The starting design is a nanobody modelled against a DUF424 domain-containing protein from an uncultured archaeon. It sits across an acidic helix and reaches a neighbouring hydrophobic patch. Every structure and outcome here is a computational prediction, and none comes from an assay.

Target sequence: MNKSISRIRCRLHQQGPERVLAAADEDALGKKHAGGGRVLDLAKFAAFYGEETVDEEELEARFAECSSANLVGERAVGVALKMGLAAESQVVRIGEVPHLQLYRPAP

Starting nanobody: DVQLQASGGGSVQAGGSLRLSCVASQNISNINYLGWYRQVPGSQRERVALILGDEKIYAGSVEGRFTISRDNAKNSIYLQMNNLKPEDSAVYYCRAYLGEFYWGQGTQVTVSS

Predicted complex (target, then binder):
């Protein structure tokens, strides 16, 4: 059975010793989001979030591979909140879209 | 293909302890997502404890009572369950991610009051 599931774009970046997980809800990409004096241009910066798509469970596993994450959208941000990796107070809404930057504890 | 074998379940009175073991068919040193889930009949499997890289994450209902650990030399992960309560009764499953998710067979835990 073919299922229509909202997908998350996901890319792991290596920045020296840092591994940055970029993840965004697919429906948030290709758009410019603005509100409260902030702008998040996901049309211009879509490449940062990559072309690979994952579901929520796979995104959970990808957190094991990063030292920090840049997350956009209700689904991507929701995964981190459900896992307890961040609190809702750390989420910034830019227009209608939530944005969360989080850092994993150092070993 | 990763095969996982869970064991160590059983019956215990409330307040008791059990230790679950899960042995993998291959080396787990490079696996950064290893966890324990549980399922009560009629419900979806729920995360209980997770090794996520160097971090351990617990469900709120078990925090302070359960401890997840790994022994890479034995290709094993463990769940130490202390101060068990009747609501901890469930089938417990181990889970790993290596390119895709793999599940162990369940082991039944029954806690009587």

Numbering is sequential along each chain, without an antibody scheme. The nanobody's Arg95 and Arg47 form salt bridges with target Glu57 and Glu60, while its Tyr33, Tyr97 and Phe101 lie around target Ala61. In CDR2, Leu52 rests among target Phe63, Ala64, Met83 and Leu85. All changes are to the nanobody, and each mutant is built on and compared with the working design, the highest ranked up to that point.

Problem: What do Tyr33Phe and Leu52Phe do together?

Solution: Computed binding goes down sharply. The mutant cannot be placed reliably. Phe33 lacks the hydroxyl that can bond to target Glu60, which may matter, but neither change is tested alone.

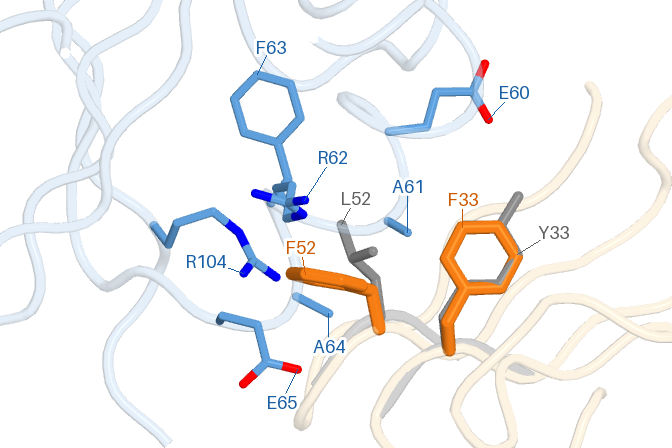
Leu52Phe and Tyr33Phe overlaid on the earlier pose near target Glu60, Phe63 and Ala64, with old side chains gray, new ones orange and target residues blue. Only one of the repeated predictions is pictured each time, with dashes for its possible hydrogen bonds; some don't hold up in repeat predictions, and the text doesn't count them.

Problem: How do Gly53Asn and Asp54Glu fare in CDR2?

Solution: They bring a large predicted loss, with no trustworthy pose. The original residues only graze target Ala64 and Pro107, so lost contacts do not explain it.

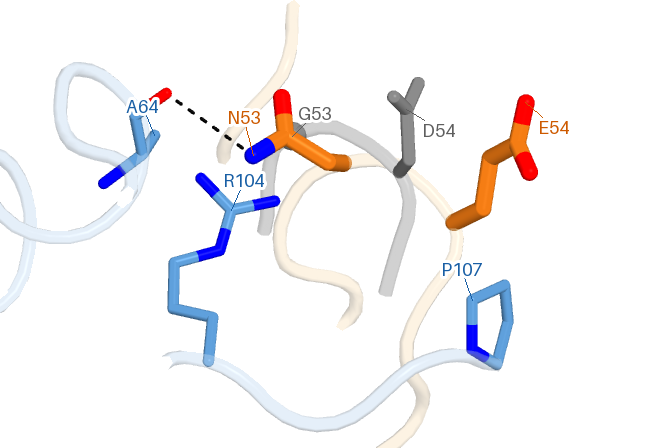
Gly53Asn and Asp54Glu beside target Ala64, Arg104 and Pro107.

Problem: What follows from Asn32Phe, Glu55Met and Phe101Tyr?

Solution: The mutant is far inferior by the score. Its placement is uncertain. It gives up Asn32's hydrogen bond to target Glu65 and Glu55's salt bridge to target Arg104, though neither can be singled out as the cause.

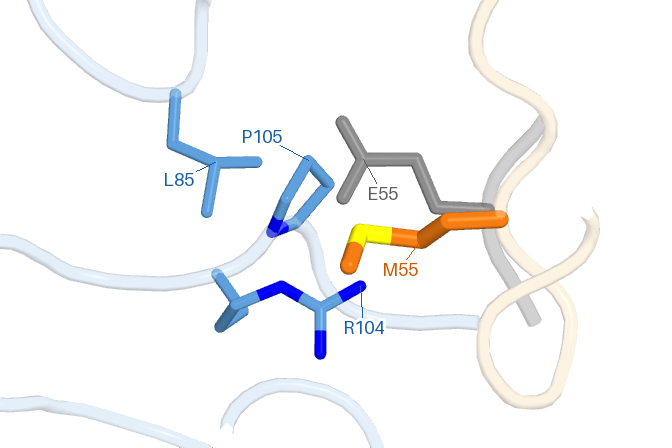
Glu55Met overlaid on the earlier pose near target Leu85, Arg104 and Pro105.

Problem: What is the effect of Asn32Ile, Leu50Val and Tyr97Phe?

Solution: They are predicted to be strongly deleterious, and no dependable pose emerges. The new side chains at 32 and 97 cannot hydrogen-bond to target Glu65 and Glu58 as the old ones do, and Val50 shortens a residue that just reaches target Met83.

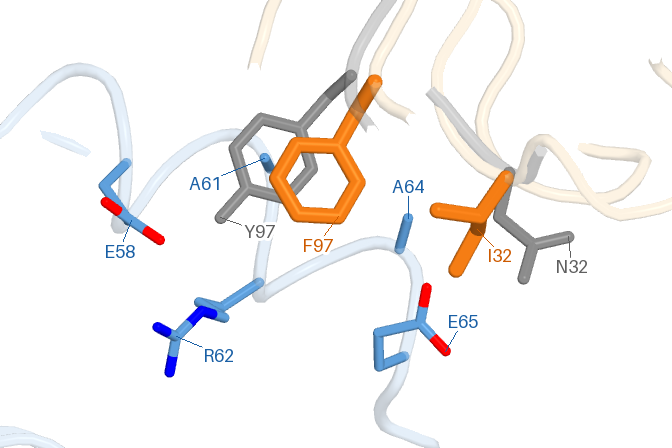
Tyr97Phe and Asn32Ile overlaid on the earlier pose near target Glu58, Ala61 and Glu65.

Problem: What happens with Glu55Leu, Ile57Lys and Leu98Arg?

Solution: Computed binding goes up greatly, and this becomes the working design. Leu55 trades the salt bridge to target Arg104 for nonpolar contact with target Leu85. Lys57 still leans on target Met83 and adds a hydrogen bond to the backbone of target Lys82. Arg98 only brushes target Glu65, though its charge may suit the acidic helix. Framework Tyr37 now bonds to target Glu57, while Asn32 and Tyr33 lose their hydrogen bonds. The three changes share the credit.

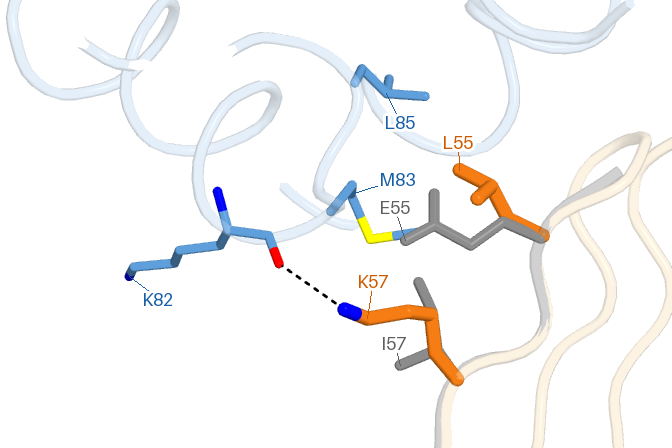
Glu55Leu and Ile57Lys near target Lys82, Met83 and Leu85, with the earlier binder overlaid on the mutant's pose.

Problem: Where do Leu50Ile and Gly53Pro lead?

Solution: To a large predicted loss. Leu52 comes away from target Met83 and Leu85, and Arg47 loses a salt bridge to target Glu57, although Tyr97 gains a bond to target Arg62. Rigid proline may reshape CDR2 and draw it off the hydrophobic patch.

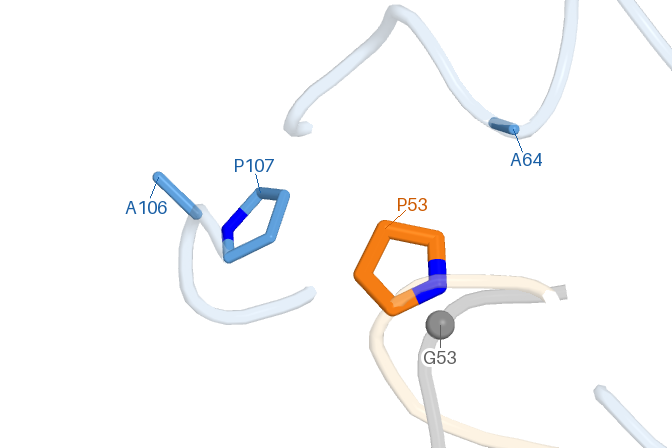
Gly53Pro near target Ala64, Ala106 and Pro107.

Problem: How does a mutant with Tyr33Trp, Tyr97Gln and Arg98His compare?

Solution: It is far inferior by the score, and the model cannot settle on a pose. Both tyrosines flanking target Ala61 are replaced, one by a bulkier ring and one by a flexible amide, plausibly spoiling the fit against the helix.

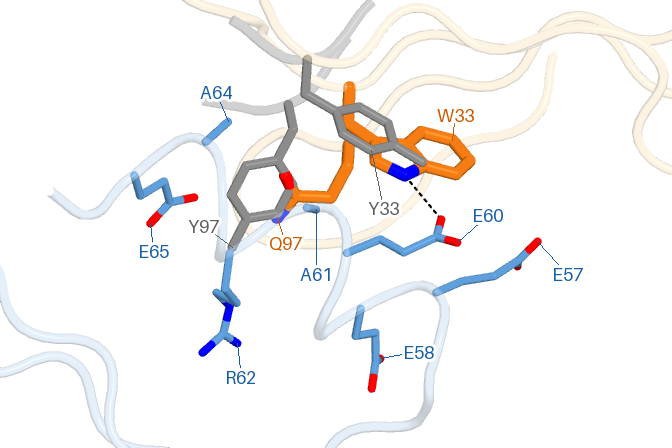
Tyr33Trp and Tyr97Gln near target Glu60, Ala61, Arg62 and Glu65.

Problem: What do Asp54Glu and Arg98Asp bring?

Solution: They are expected to hurt. Glu54 reaches target Pro107, but Asp98 makes no lasting contact, and the hydrogen bonds from Gly99 to target Glu65 and Lys57 to target Lys82 disappear. Leu52 also leaves target Leu85. Repulsion between Asp98 and the acidic helix is one possible cause.

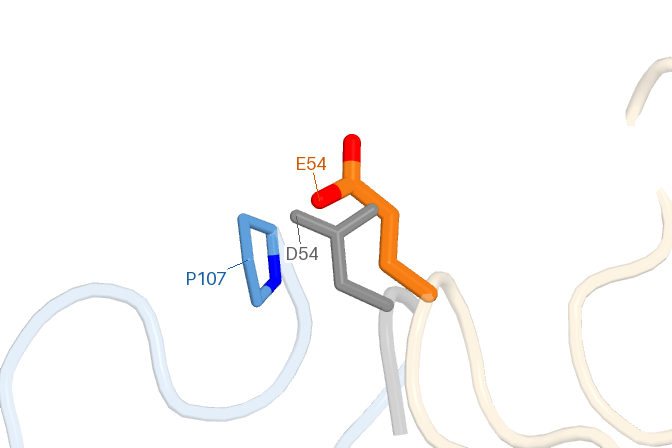
Asp54Glu beside target Pro107.

Problem: What comes of Lys57Val, Tyr97Asn and Phe101Trp?

Solution: The set is predicted to be neutral, and the working design stays. The pose shifts: Val57 meets target Gly84, Asn97 retains only target Ala61, and Trp101 covers target Glu57, Glu60 and Ala61. Asn32 and Tyr33 regain hydrogen bonds while Tyr37 loses its own, so the exchanges may cancel.

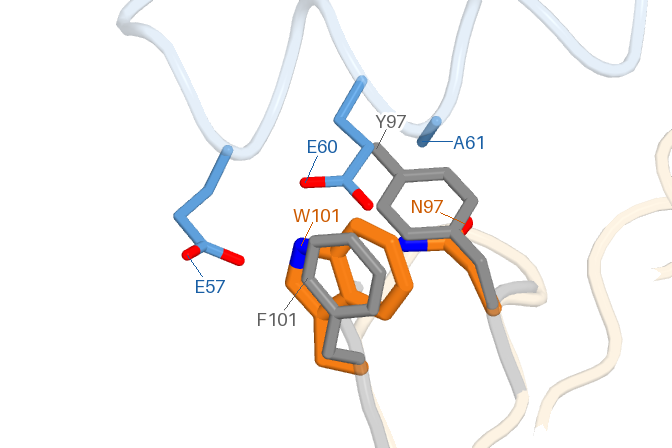
Phe101Trp and Tyr97Asn near target Glu57, Glu60 and Ala61, with the earlier binder overlaid on the mutant's pose.

Problem: What about Gly53Leu, Leu55Trp and Arg95Asn?

Solution: Computed binding falls steeply, leaving no credible pose. Uncharged Asn95 cannot keep the salt bridge to target Glu57, and Trp55 may be too bulky beside target Leu85.

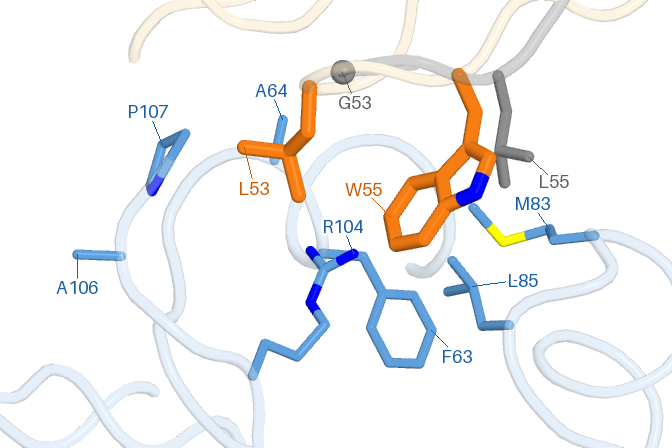
Leu55Trp and Gly53Leu near target Ala64, Leu85 and Pro107.

Problem: How do Asn32Gln, Tyr97Phe and Phe101Tyr affect the design?

Solution: They are expected to hurt badly. Yet Gln32 and Phe97 touch the same target residues as their predecessors, Tyr101 bonds to the backbone of target Glu57, and Tyr33 bonds to target Glu60. The contacts leave this result unexplained.

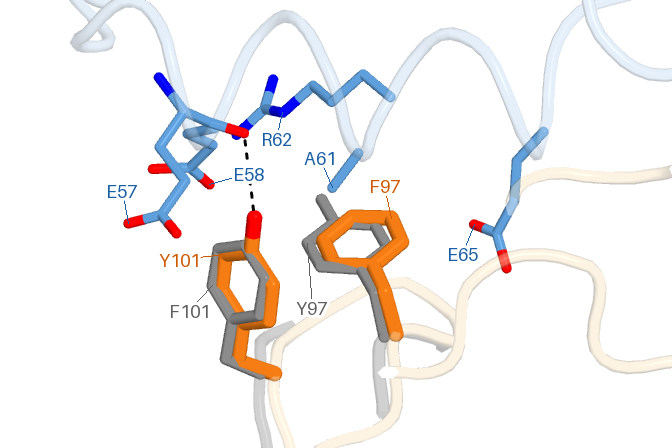
Tyr97Phe and Phe101Tyr near target Glu57, Glu58, Ala61 and Arg62.

Problem: What results from Gly53Asn, Arg98Asn and Phe101Pro?

Solution: The predicted loss is large, and the binding mode is unresolved. Pro101 removes the ring lying across target Glu57, Glu58 and Ala61 and may distort CDR3, while Asn98 removes a positive charge near target Glu65.

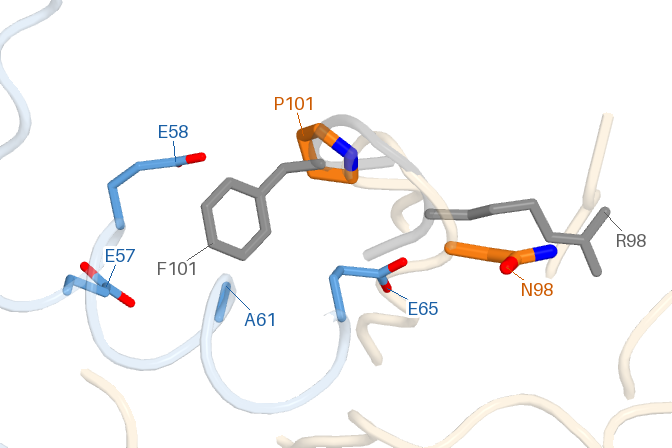
Phe101Pro and Arg98Asn near target Glu57, Glu58, Ala61 and Glu65.

Problem: How do Tyr33Ser, Arg98Tyr and Gly99Asn perform?

Solution: They are predicted to be highly deleterious, with no convincing placement. Serine is probably too small to cover target Glu60 and Ala61, and replacing Gly99 may disturb its backbone hydrogen bond to target Glu65.

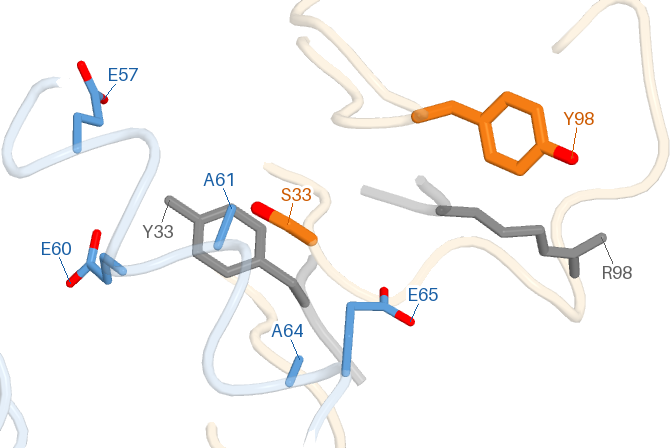
Tyr33Ser and Arg98Tyr near target Glu60, Ala61 and Glu65.

Problem: What happens when Leu52Phe is paired with Gly53Trp?

Solution: The pair gives a predicted gain and joins the working design. Phe52 adds target Phe63 to its contacts with target Ala64, Met83 and Leu85. Trp53 spreads over target Ala64, Ala106 and Pro107, which glycine scarcely reaches, and bonds to the Ala64 backbone. Tyr33 also recovers its bond to target Glu60. The rings seem to fill this nonpolar surface better, so the earlier loss with Leu52Phe may reflect Tyr33Phe or the different surroundings.

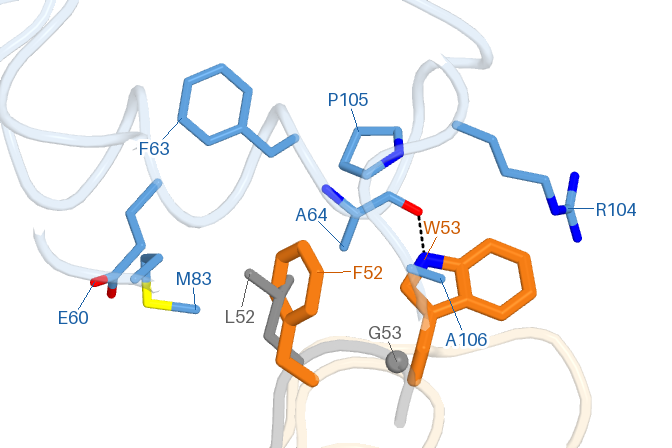
Leu52Phe and Gly53Trp near target Phe63, Ala64, Met83 and Ala106.

Problem: What do Arg95Lys and Tyr97Ser do in CDR3?

Solution: Computed binding goes down markedly. Lys95 preserves the salt bridge to target Glu57, but Ser97 only skims the helix, where tyrosine covers target Ala61, Arg62 and Glu65 and bonds to Arg62. That lost coverage is the likelier cause, with no larger ring at 101 to offset it as there was alongside Asn97.

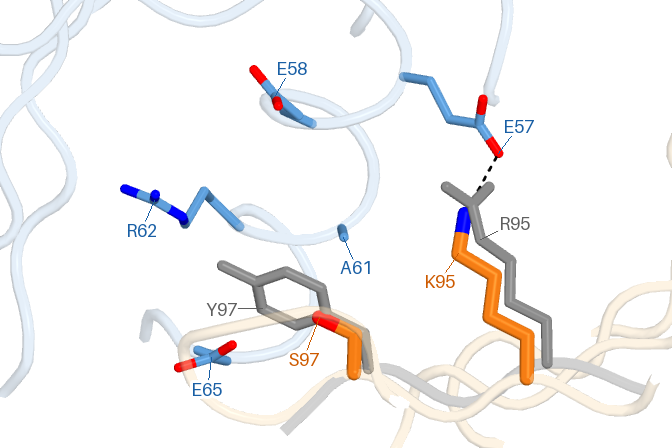
Tyr97Ser and Arg95Lys near target Glu57, Ala61, Arg62 and Glu65.

Problem: How do Asn32Gln, Tyr33Arg and Phe52Leu turn out?

Solution: The mutant is far inferior by the score and has no reliable pose. Arginine's charge might suit target Glu60, but it lacks tyrosine's ring against target Ala61 and Ala64. Leu52 also puts less bulk into the hydrophobic patch.

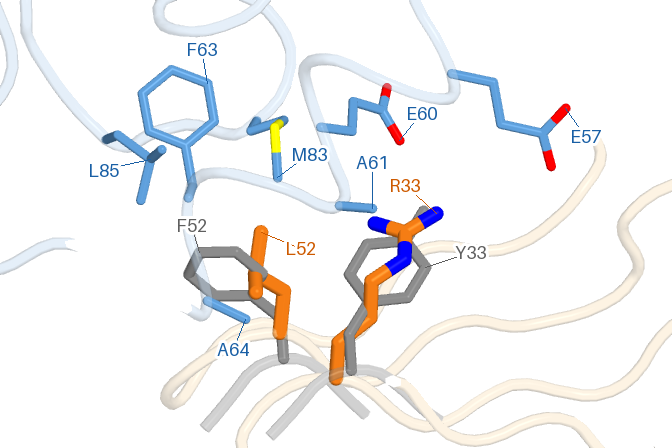
Phe52Leu and Tyr33Arg near target Glu60, Ala61, Phe63 and Met83.

Problem: What is the outcome of Phe52Tyr and Phe101Leu?

Solution: A large predicted loss. Tyr52 keeps its neighbours and adds a bond to the backbone of target Phe63, while Leu101 no longer reaches target Glu57. Burying a hydroxyl, losing the ring at 101, or both could be responsible.

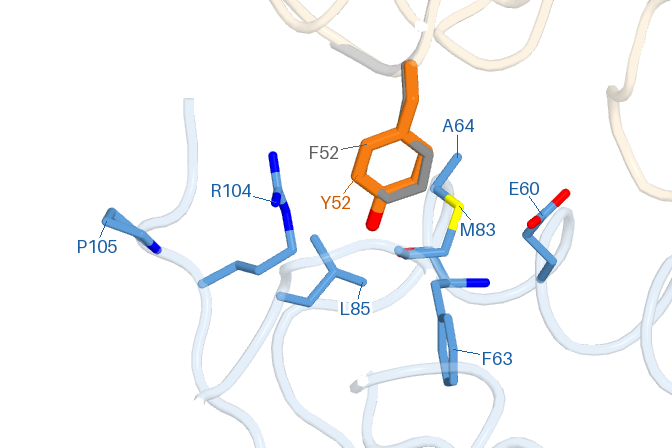
Phe52Tyr near target Phe63, Ala64, Met83 and Leu85.

Problem: What do Trp53Phe and Asp54Ile do?

Solution: They are predicted to be neutral and are not carried forward. Phe53 covers target Ala64, Ala106 and Pro107 without tryptophan's hydrogen bond, and Ile54 makes no persistent contact. Aromatic coverage appears to matter more than that bond.

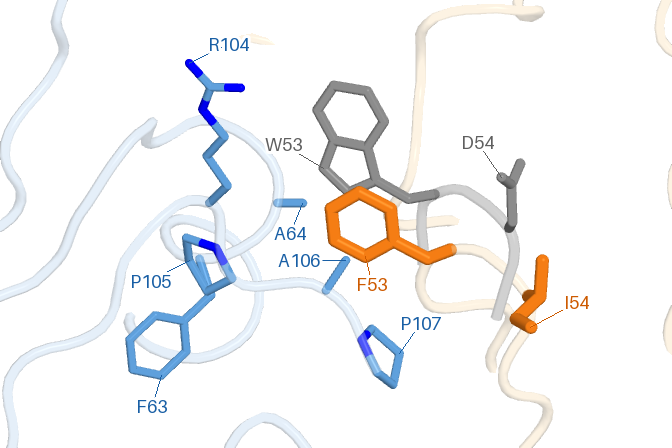
Trp53Phe and Asp54Ile near target Ala64, Ala106 and Pro107.

The best design overall carries Leu52Phe, Gly53Trp, Glu55Leu, Ile57Lys and Leu98Arg. It is far superior to the start by the score, and its interface is predicted with confidence.

Final nanobody: DVQLQASGGGSVQAGGSLRLSCVASQNISNINYLGWYRQVPGSQRERVALIFWDLKKYAGSVEGRFTISRDNAKNSIYLQMNNLKPEDSAVYYCRAYRGEFYWGQGTQVTVSS

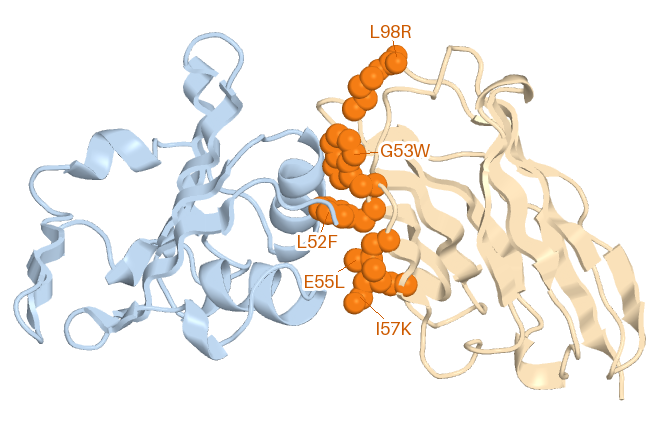
The whole final complex, with the target pale blue, the binder pale orange and side chains that differ from the start as orange spheres.

Along the target's acidic helix, the predictions favor positive charges and aromatic rings. The nanobody's Arg95 and Arg47 pair with target Glu57 and Glu60, supported by hydrogen bonds from Tyr37 and Tyr33. Tyr33, Tyr97 and Phe101 surround target Ala61, and the Gly99 backbone bonds to target Glu65.

On the nonpolar surface formed by target Phe63, Ala64, Met83, Leu85, Ala106 and Pro107, they favor phenylalanine at nanobody position 52 and tryptophan or phenylalanine at 53. Leu55, Lys57 and Arg98 are favored as a set.

The predictions discourage replacing Tyr33, shrinking 97 or 101 without compensation, proline at 53 or 101, and an acid at 98. Extra hydrogen bonds do not guarantee a predicted gain. Because every mutant combines changes, these preferences for individual positions remain inferences.